# Recognition of a HEAT repeat protein by a helical minibinder

The target, from a HEAT repeat domain-containing protein: MSLVELIAQADARGLAASGLACSDRCVPLVYEDDDLLRPLWAHLADGSDWSESLEKARAALTTVDPGEDEAALLVRRMLEEAPAERSGEALREWADACSLAALQVHRLLDPATEDTAPAADAAEDRDGGTEETSSPLVAAELRRQTVVLELVAEHGANGLRRALDVSIEGRRVLQAVVSRRARSQG

The starting binder: MTLREYVLQEAQKEYDAEKDILLKDNIKVFMSLIEHSDSEEDIIETYKDFMSQLKFKKAVDEWYANQ

Co-folded model of the target and the binder:
Amino acid sequence: MSLVELIAQADARGLAASGLACSDRCVPLVYEDDDLLRPLWAHLADGSDWSESLEKARAALTTVDPGEDEAALLVRRMLEEAPAERSGEALREWADACSLAALQVHRLLDPATEDTAPAADAAEDRDGGTEETSSPLVAAELRRQTVVLELVAEHGANGLRRALDVSIEGRRVLQAVVSRRARSQG
Amino acid sequence: MTLREYVLQEAQKEYDAEKDILLKDNIKVFMSLIEHSDSEEDIIETYKDFMSQLKFKKAVDEWYANQ
């Protein structure tokens, strides 16, 4: 099943998990605290309301200037657009937007893009499947998004721990990419 | 043999031996970062940021999986 189909068919838990995971993987671009979104994962796990914790995370982000960096602005928007209610069409729209934004973040940070123009963009990568991507960084993100949605679709709440682990691992990969880029631009 | 060539050879061995598709993807990202590194210092720092943490995380995950 394609990533687009997985998002289209996901229930509220799957959509919230996907959007949260995409945002959480990208947090290092805009915030230094690894635990910024941790309360949201807890609320998703026990089914409780996440609106207060969401507002606290947004408030924490206002203490950091995003500047004009396109990747940082994409990440900030993902968190700003998160719905307080985990239901309805707004949740699906948010999860889909986060999928595209996270892919674009990974495309913007791709070392191949720094040296040569890529053969395809991130939107085409969702259509072409994971095996034919032009970039290892984008391909890894495509698979992470697919795995998170599959984990929750198959295991429900029991898949959330592994979905969090996938997001933690993906965040570390992206942090290594950012660190290398900062060294090469210095 | 350059440090870049050595590190890429070791990463390829890790990739070939790895069965977890997510970890295989991460090794490919590492190899791409090494291909685009500017210096031996950059290669060493990239390895520290990536492969040491990956190997440690894998060992911990395997311990929990075997309980």

The site lies mainly along a target helix running from about Arg161 to Ser184, flanked by a second helical stretch, Pro136 to Arg144, and a loop bearing Pro111 and Ala112. It mixes nonpolar patches with many arginines. The 67-residue binder meets it with helices 2 and 3. Throughout, residues numbered above 100 belong to the target and all others to the binder.

All structures and outcomes here come from computation, not measurement. Each variant is compared with the reference, the best design up to that point.

## Helix 3 and the surface from Glu169 to Arg183

Owing to D42V+K57T, the complex is predicted to be about as stable as before. On binder helix 3, Asp42 forms a salt bridge with the target's Arg183, whereas Val42 only rests against it. Lys57 lies against Glu169, which the shorter Thr57 scarcely reaches. New contacts elsewhere, including a hydrogen bond from Ser37 to Arg180, may offset these losses. The starting design remains the reference.

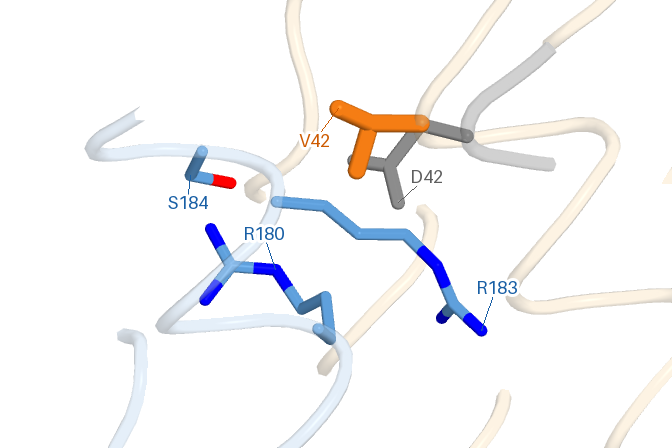
D42V near Arg180, Arg183 and Ser184, with the old side chain in gray, the new one in orange and target residues in blue. In every panel, a dashed line is a polar contact in that particular model; the discussion ignores those that don't recur across predictions.

D49E leaves the design a stronger binder in the prediction. Asp49, on helix 3, pairs with the target's Arg183; Glu49, longer by one methylene, gives up that salt bridge and packs on Ala176. The binder's Phe30 also reaches Ala176, Asn26 gains a hydrogen bond to Arg144, and a like-charge approach between Asp61 and Glu169 disappears. The benefit may therefore come from better seating of both helices. D49E enters the reference.

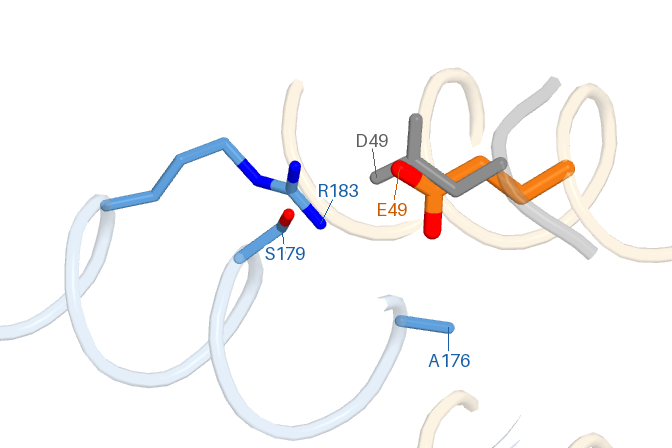
D49E with the target's Ala176, Ser179 and Arg183.

The V7I form of the binder is expected to grip the target about as tightly. Position 7 lies on helix 1, and neither valine nor isoleucine makes steady contact with the target. The contact between Glu49 and Ala176 lapses without evident cost. Val7 stays.

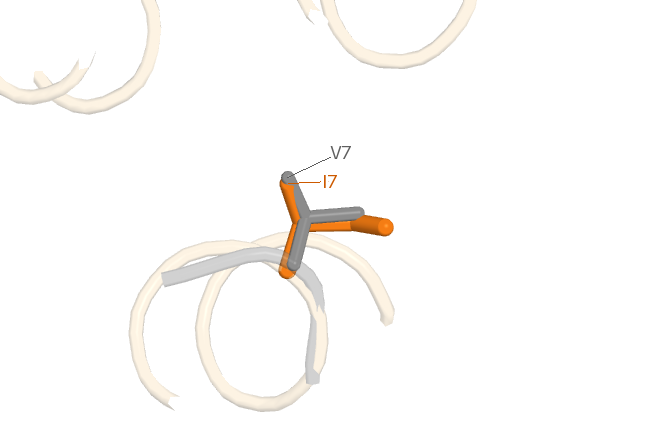
V7I, with no target residue close enough to be drawn.

Against the target, Q53L makes for a better predicted binder. Gln53, on helix 3, lies against Arg172 and hydrogen-bonds to its backbone. Leu53 forgoes that bond but packs on both Arg172 and Glu169. Charged residues have nonpolar stems, and leucine plausibly suits these better than an amide does. Ser52 also gains a hydrogen bond to Arg172 and Phe30 reaches Val173, although Lys57 loses a salt bridge to Glu169. The reference now carries D49E+Q53L.

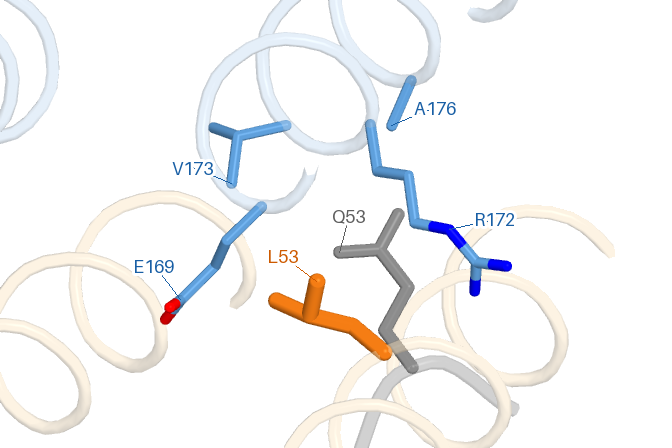
Q53L among the target's Glu169, Arg172, Val173 and Ala176.

Predicted effect on affinity, S37A+L53F: essentially none. Loop residue 37 only grazes the target's Arg180, whether serine or alanine. Phe53 keeps the contact with Glu169 but exchanges Arg172 for Val173, and salt bridges form from Glu49 to Arg183 and from Lys57 to Glu169. The rearrangement brings no net advantage, and neither mutation is kept.

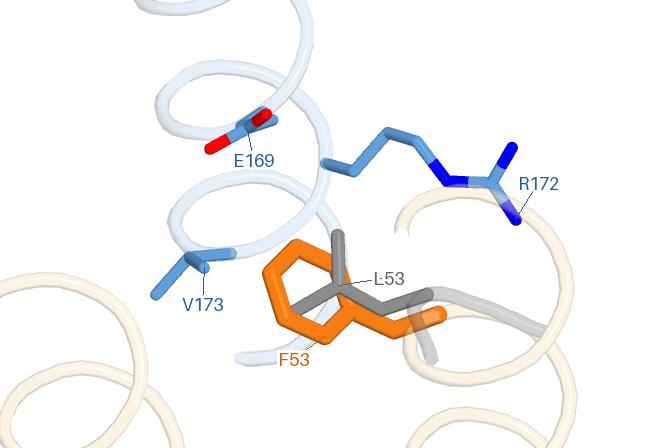
L53F beside the target's Glu169, Arg172 and Val173.

## The paired helices, from Arg144 to the Pro111 loop

Owing to L22I, the modelled complex neither gains nor loses appreciable strength. On helix 2, both isomers lie against the target's Arg143 and Arg144, and isoleucine touches Val147 where leucine touches Val166. One nonpolar contact replaces another, which seems an even trade. Leu22 stays.

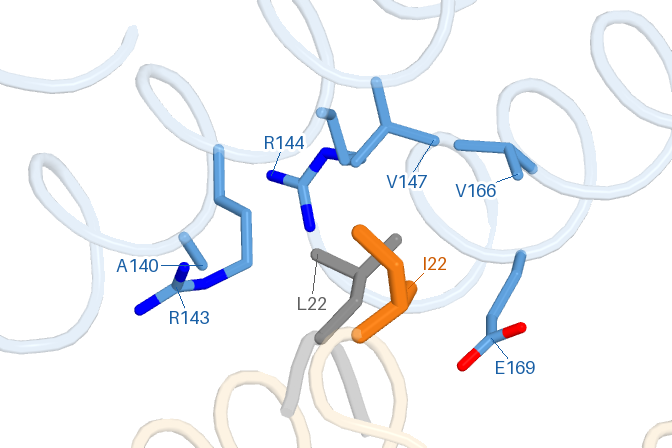
L22I with the target's Arg143, Arg144, Val147 and Val166.

E49F+F56Y leaves the design a weaker binder by prediction. On helix 3, Phe49 retains the contact with Ala176 and adds Arg172. However, Phe56 packs on Ile168, Glu169 and Arg172, while Tyr56 holds no steady contact, and the hydrogen bond from Ser52 to Arg172 is lost. The added hydroxyl may fit poorly on this patch, or Phe49 may disturb Arg172; the pair does not separate these explanations. Both mutations are dropped.

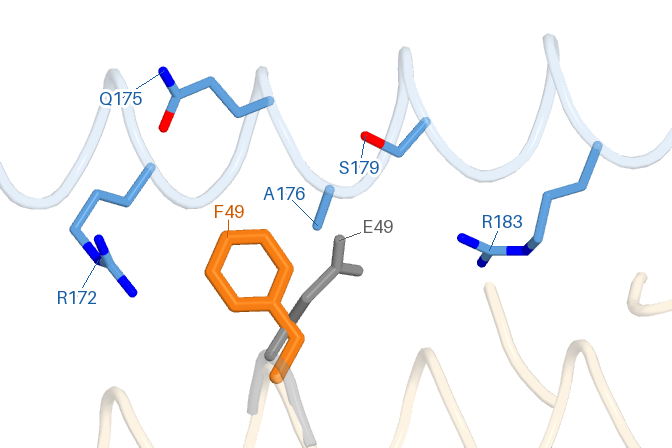
E49F near the target's Arg172, Ala176, Ser179 and Arg183.

The N26F form of the binder is predicted to grip the target far less tightly. Asn26, on helix 2, touches Val173 and hydrogen-bonds to both Arg144 and Glu169, bridging the two target helices. An amide can both accept and donate hydrogen bonds, while a phenyl ring offers no such groups and keeps only the Val173 contact. Leu22 and Phe30 also lose packing, suggesting that bulk compounds the loss of polar partners. Asn26 is retained.

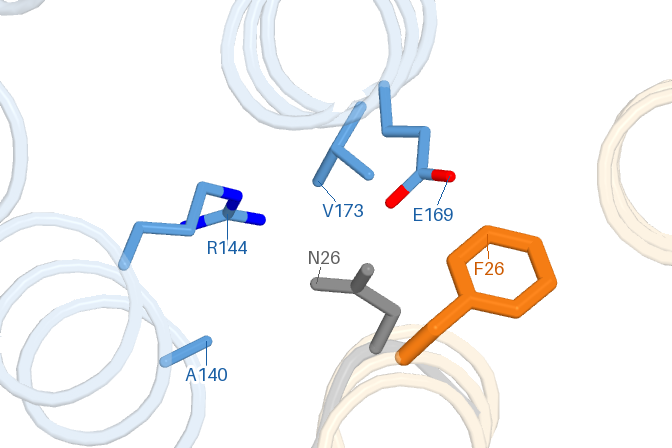
N26F among the target's Ala140, Arg144, Glu169 and Val173.

Against the target, H36A makes for a binder of much the same computed affinity. His36, at the end of helix 2, rests on Pro111 and Ala112 and makes a backbone hydrogen bond with Arg180. Ala36 merely brushes Pro111 and Arg180, so these peripheral contacts appear dispensable. The reference keeps His36.

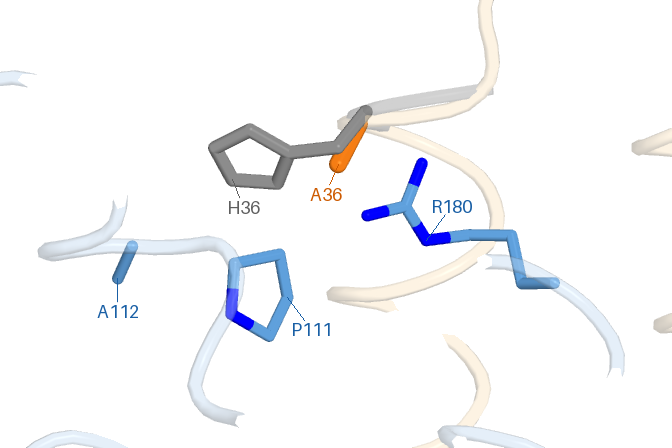
H36A beside the target's Pro111, Ala112 and Arg180.

Predicted effect on affinity, V29Y+F30M: strongly detrimental. In the middle of helix 2, Val29 fits against Pro136, Leu137 and Val173, and Phe30 covers Val173 and Ala176. Tyr29 keeps the first two partners but leaves Val173 for Asp110 and Val177, while Met30 finds no steady partner. Asn26 also loses Val173, and Leu33 loses Ala176. Disruption of this central nonpolar patch is the likely cause, though neither mutation can be singled out. Neither is kept.

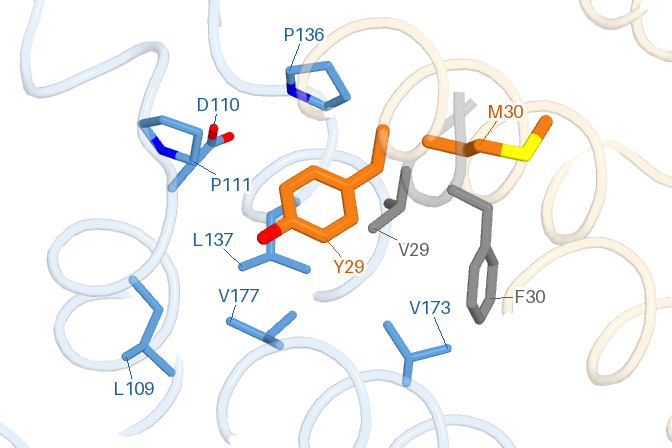
V29Y+F30M with the target's Asp110, Pro136, Leu137, Val173 and Val177.

## The rim near Arg180 and Arg183

Owing to D42S+A59G, the complex is predicted to strengthen. On helix 3, the salt bridge from Asp42 to the target's Arg183 becomes a hydrogen bond from Ser42, and the binder's Asp38 comes to rest on Ser184. Position 59 makes no steady target contact as alanine or glycine. A small, neutral side chain may let this end settle more closely, but an indirect contribution from Gly59 cannot be excluded. Both mutations join D49E+Q53L in the reference.

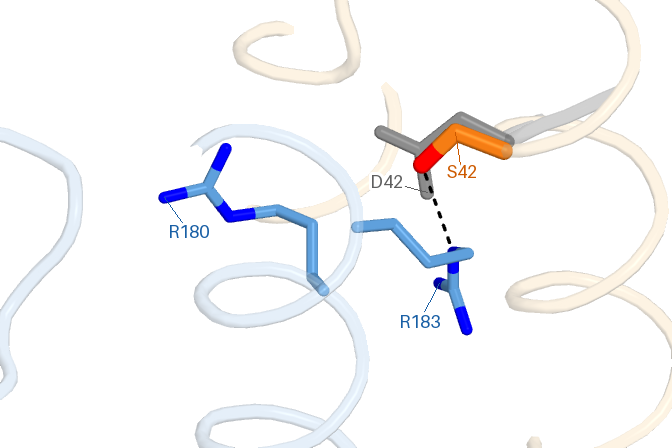
D42S near the target's Arg180 and Arg183.

H36F+E45K leaves the design with weaker predicted binding. Phe36 reproduces the contacts of histidine with Pro111, Ala112 and Arg180. On helix 3, Lys45 lies against Arg183 as Glu45 does, but brings a positive charge beside the arginine, and Asp38 loses touch with Ser184. Repulsion is a reasonable inference, although the charge reversal is not tested alone. Both mutations are set aside.

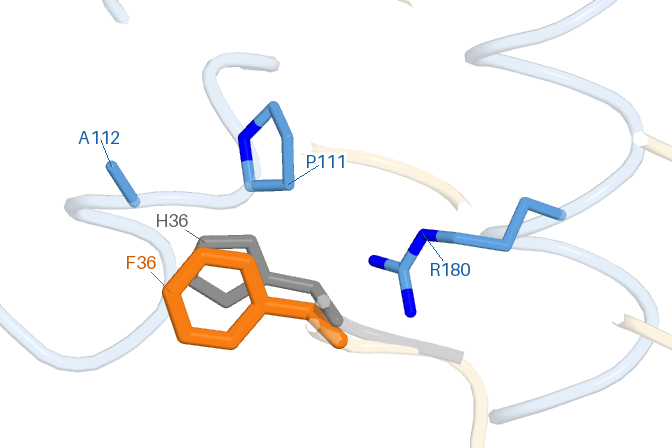
H36F beside the target's Pro111, Ala112 and Arg180.

## Side chains around the central patch

The L22Y form of the binder is computed to grip the target less tightly. Tyr22 preserves the contacts of leucine with Arg143 and Arg144, adds Val166 and Glu169, and hydrogen-bonds to the backbone of Val166. These gains do not explain the outcome. Since isoleucine is tolerated, the larger ring may carry a cost in crowding or in burying its hydroxyl. Leu22 remains.

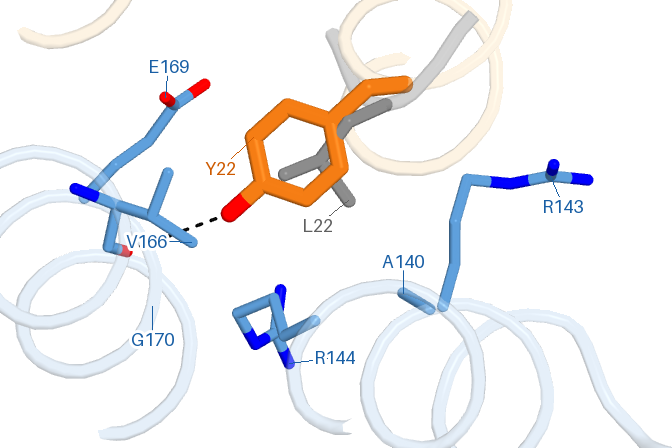
L22Y with the target's Arg143, Arg144, Val166 and Glu169.

Against the target, K28E makes for a binder of roughly unchanged predicted strength. Lys28, on helix 2, only skims Pro136, and Glu28 packs against it. Proline offers no charged partner, which may explain why reversing the charge matters so little. Lys28 stays.

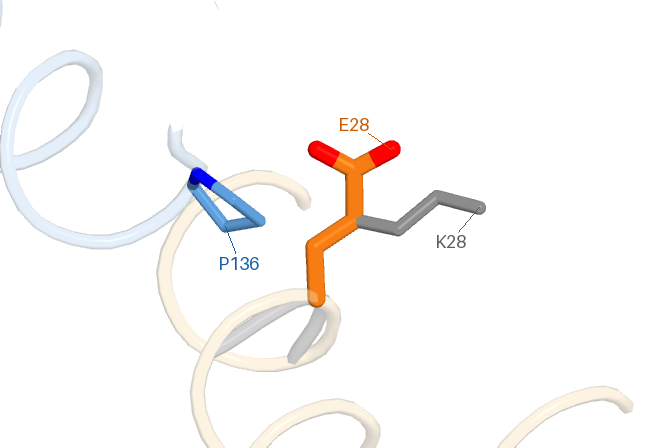
K28E next to the target's Pro136.

Expected effect on affinity, L53F alone: negligible. This time the ring keeps both partners of leucine, Glu169 and Arg172, and adds Val173. The salt bridges from Glu49 to Arg183 and from Lys57 to Glu169 return, but Asn26 loses its hydrogen bond to Glu169. Either hydrophobic side chain seems to serve, and the reference keeps Leu53.

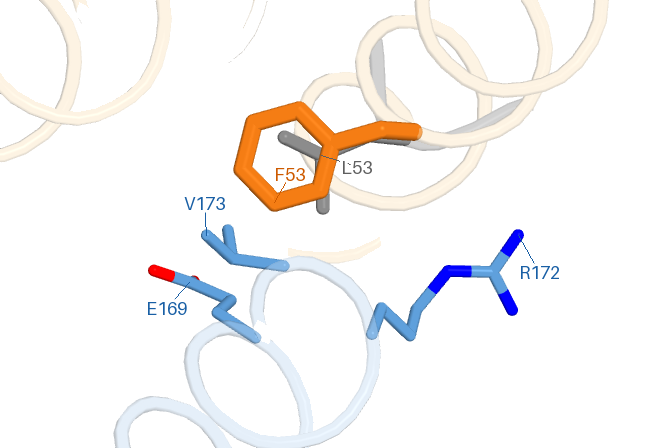
L53F against the target's Glu169, Arg172 and Val173.

## The two ends of the long target helix

Owing to D38Q, the predicted stability of the complex hardly moves. Asp38, in the loop between helices 2 and 3, touches the target's Ser184, whereas Gln38 has no lasting contact. That contact is therefore unlikely to account for the earlier gain with D42S+A59G. Asp38 is retained.

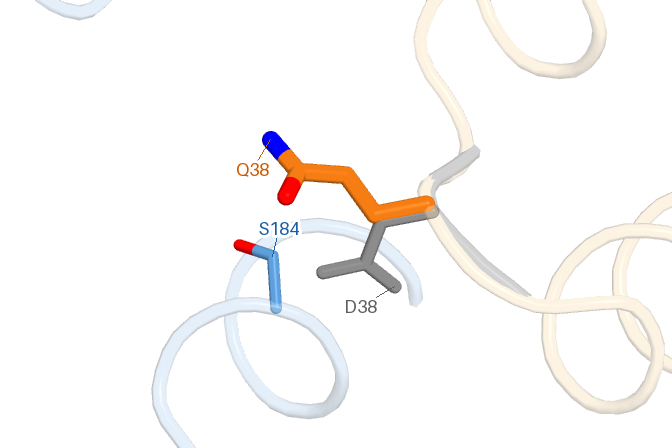
D38Q near the target's Ser184.

Y64N leaves the design an about equally good binder in the model. Tyr64, near the end of helix 3, lies on Arg161 and Arg162 and hydrogen-bonds to Asp165 and the backbone of Arg162. Asn64 has only a glancing contact with Arg162. The contacts alone would suggest a loss; perhaps interactions at this edge are worth little more than those with water. Tyr64 stays.

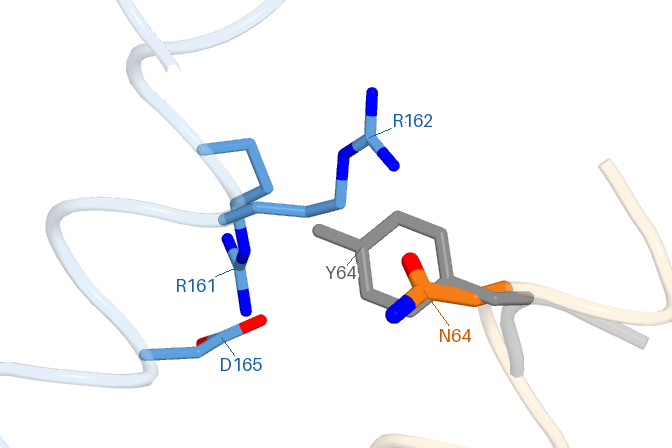
Y64N with the target's Arg161, Arg162 and Asp165.

The K28M+S42W form of the binder is predicted to hold the target far less tightly. Met28 packs on Pro136, much as the tolerated Glu28 does. Trp42 replaces the hydrogen bond of serine with bulk against Arg183. Along helix 2, Leu33 and His36 lose Pro111, and Asp25 no longer packs on Arg143. The indole is the likelier cause and may shift the whole binder, though it is not tested alone. Neither mutation is kept.

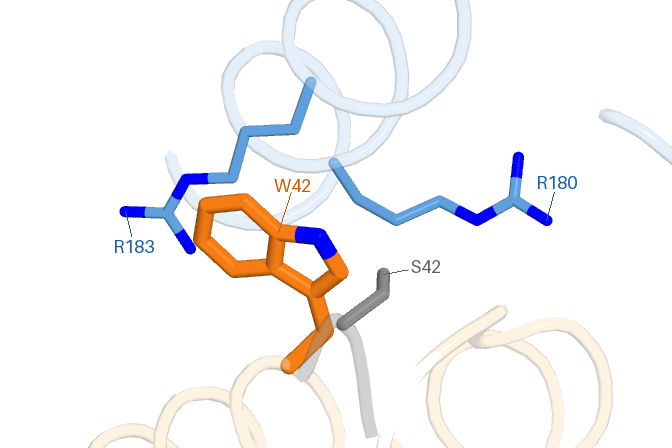
S42W near the target's Arg180 and Arg183.

## What the site asks of a binder

The best design carries D42S+D49E+Q53L+A59G. It is predicted to bind far better than the starting design, and its interface is modelled with confidence.

Its sequence: MTLREYVLQEAQKEYDAEKDILLKDNIKVFMSLIEHSDSEESIIETYKEFMSLLKFKKGVDEWYANQ

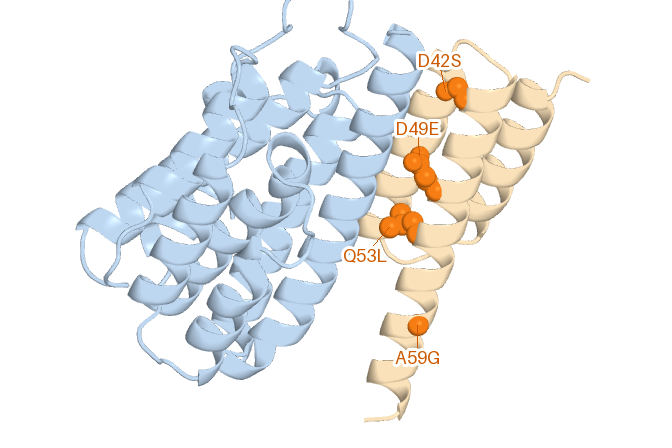
The final complex, with the target in pale blue, the binder in pale orange and side chains that differ from the start as orange spheres.

The predictions favor a closely fitted nonpolar center. The binder's Val29, Phe30 and Leu33 cover the target surface formed by Pro136, Leu137, Val173, Ala176 and Val177. Beside it, position 26 is best served by a compact polar group such as asparagine, able to bond with both Arg144 and Glu169. Position 22 suits leucine or isoleucine, next to the untested salt bridge from Asp25 to Arg143.

On helix 3, the predictions favor leucine or phenylalanine at 53 and retention of Phe56, against the stems of Glu169 and Arg172. Glutamate is preferred to aspartate at 49. Near Arg183, the best design has a small serine at 42, adopted together with Gly59, and keeps Glu45; a salt bridge to this arginine appears unnecessary. Positions 7, 28, 36, 38 and 64 each tolerate the single mutation tried.

The predictions disfavor aromatic rings at 22 and 26. With less certainty, because these mutations come in pairs, they also disfavor disturbing Val29 and Phe30, combining Phe49 with Tyr56, and placing tryptophan at 42 or a positive charge at 45. At this site, added contacts are a poor guide to predicted affinity, and the models favor side chains whose size and polarity match the surface beneath them.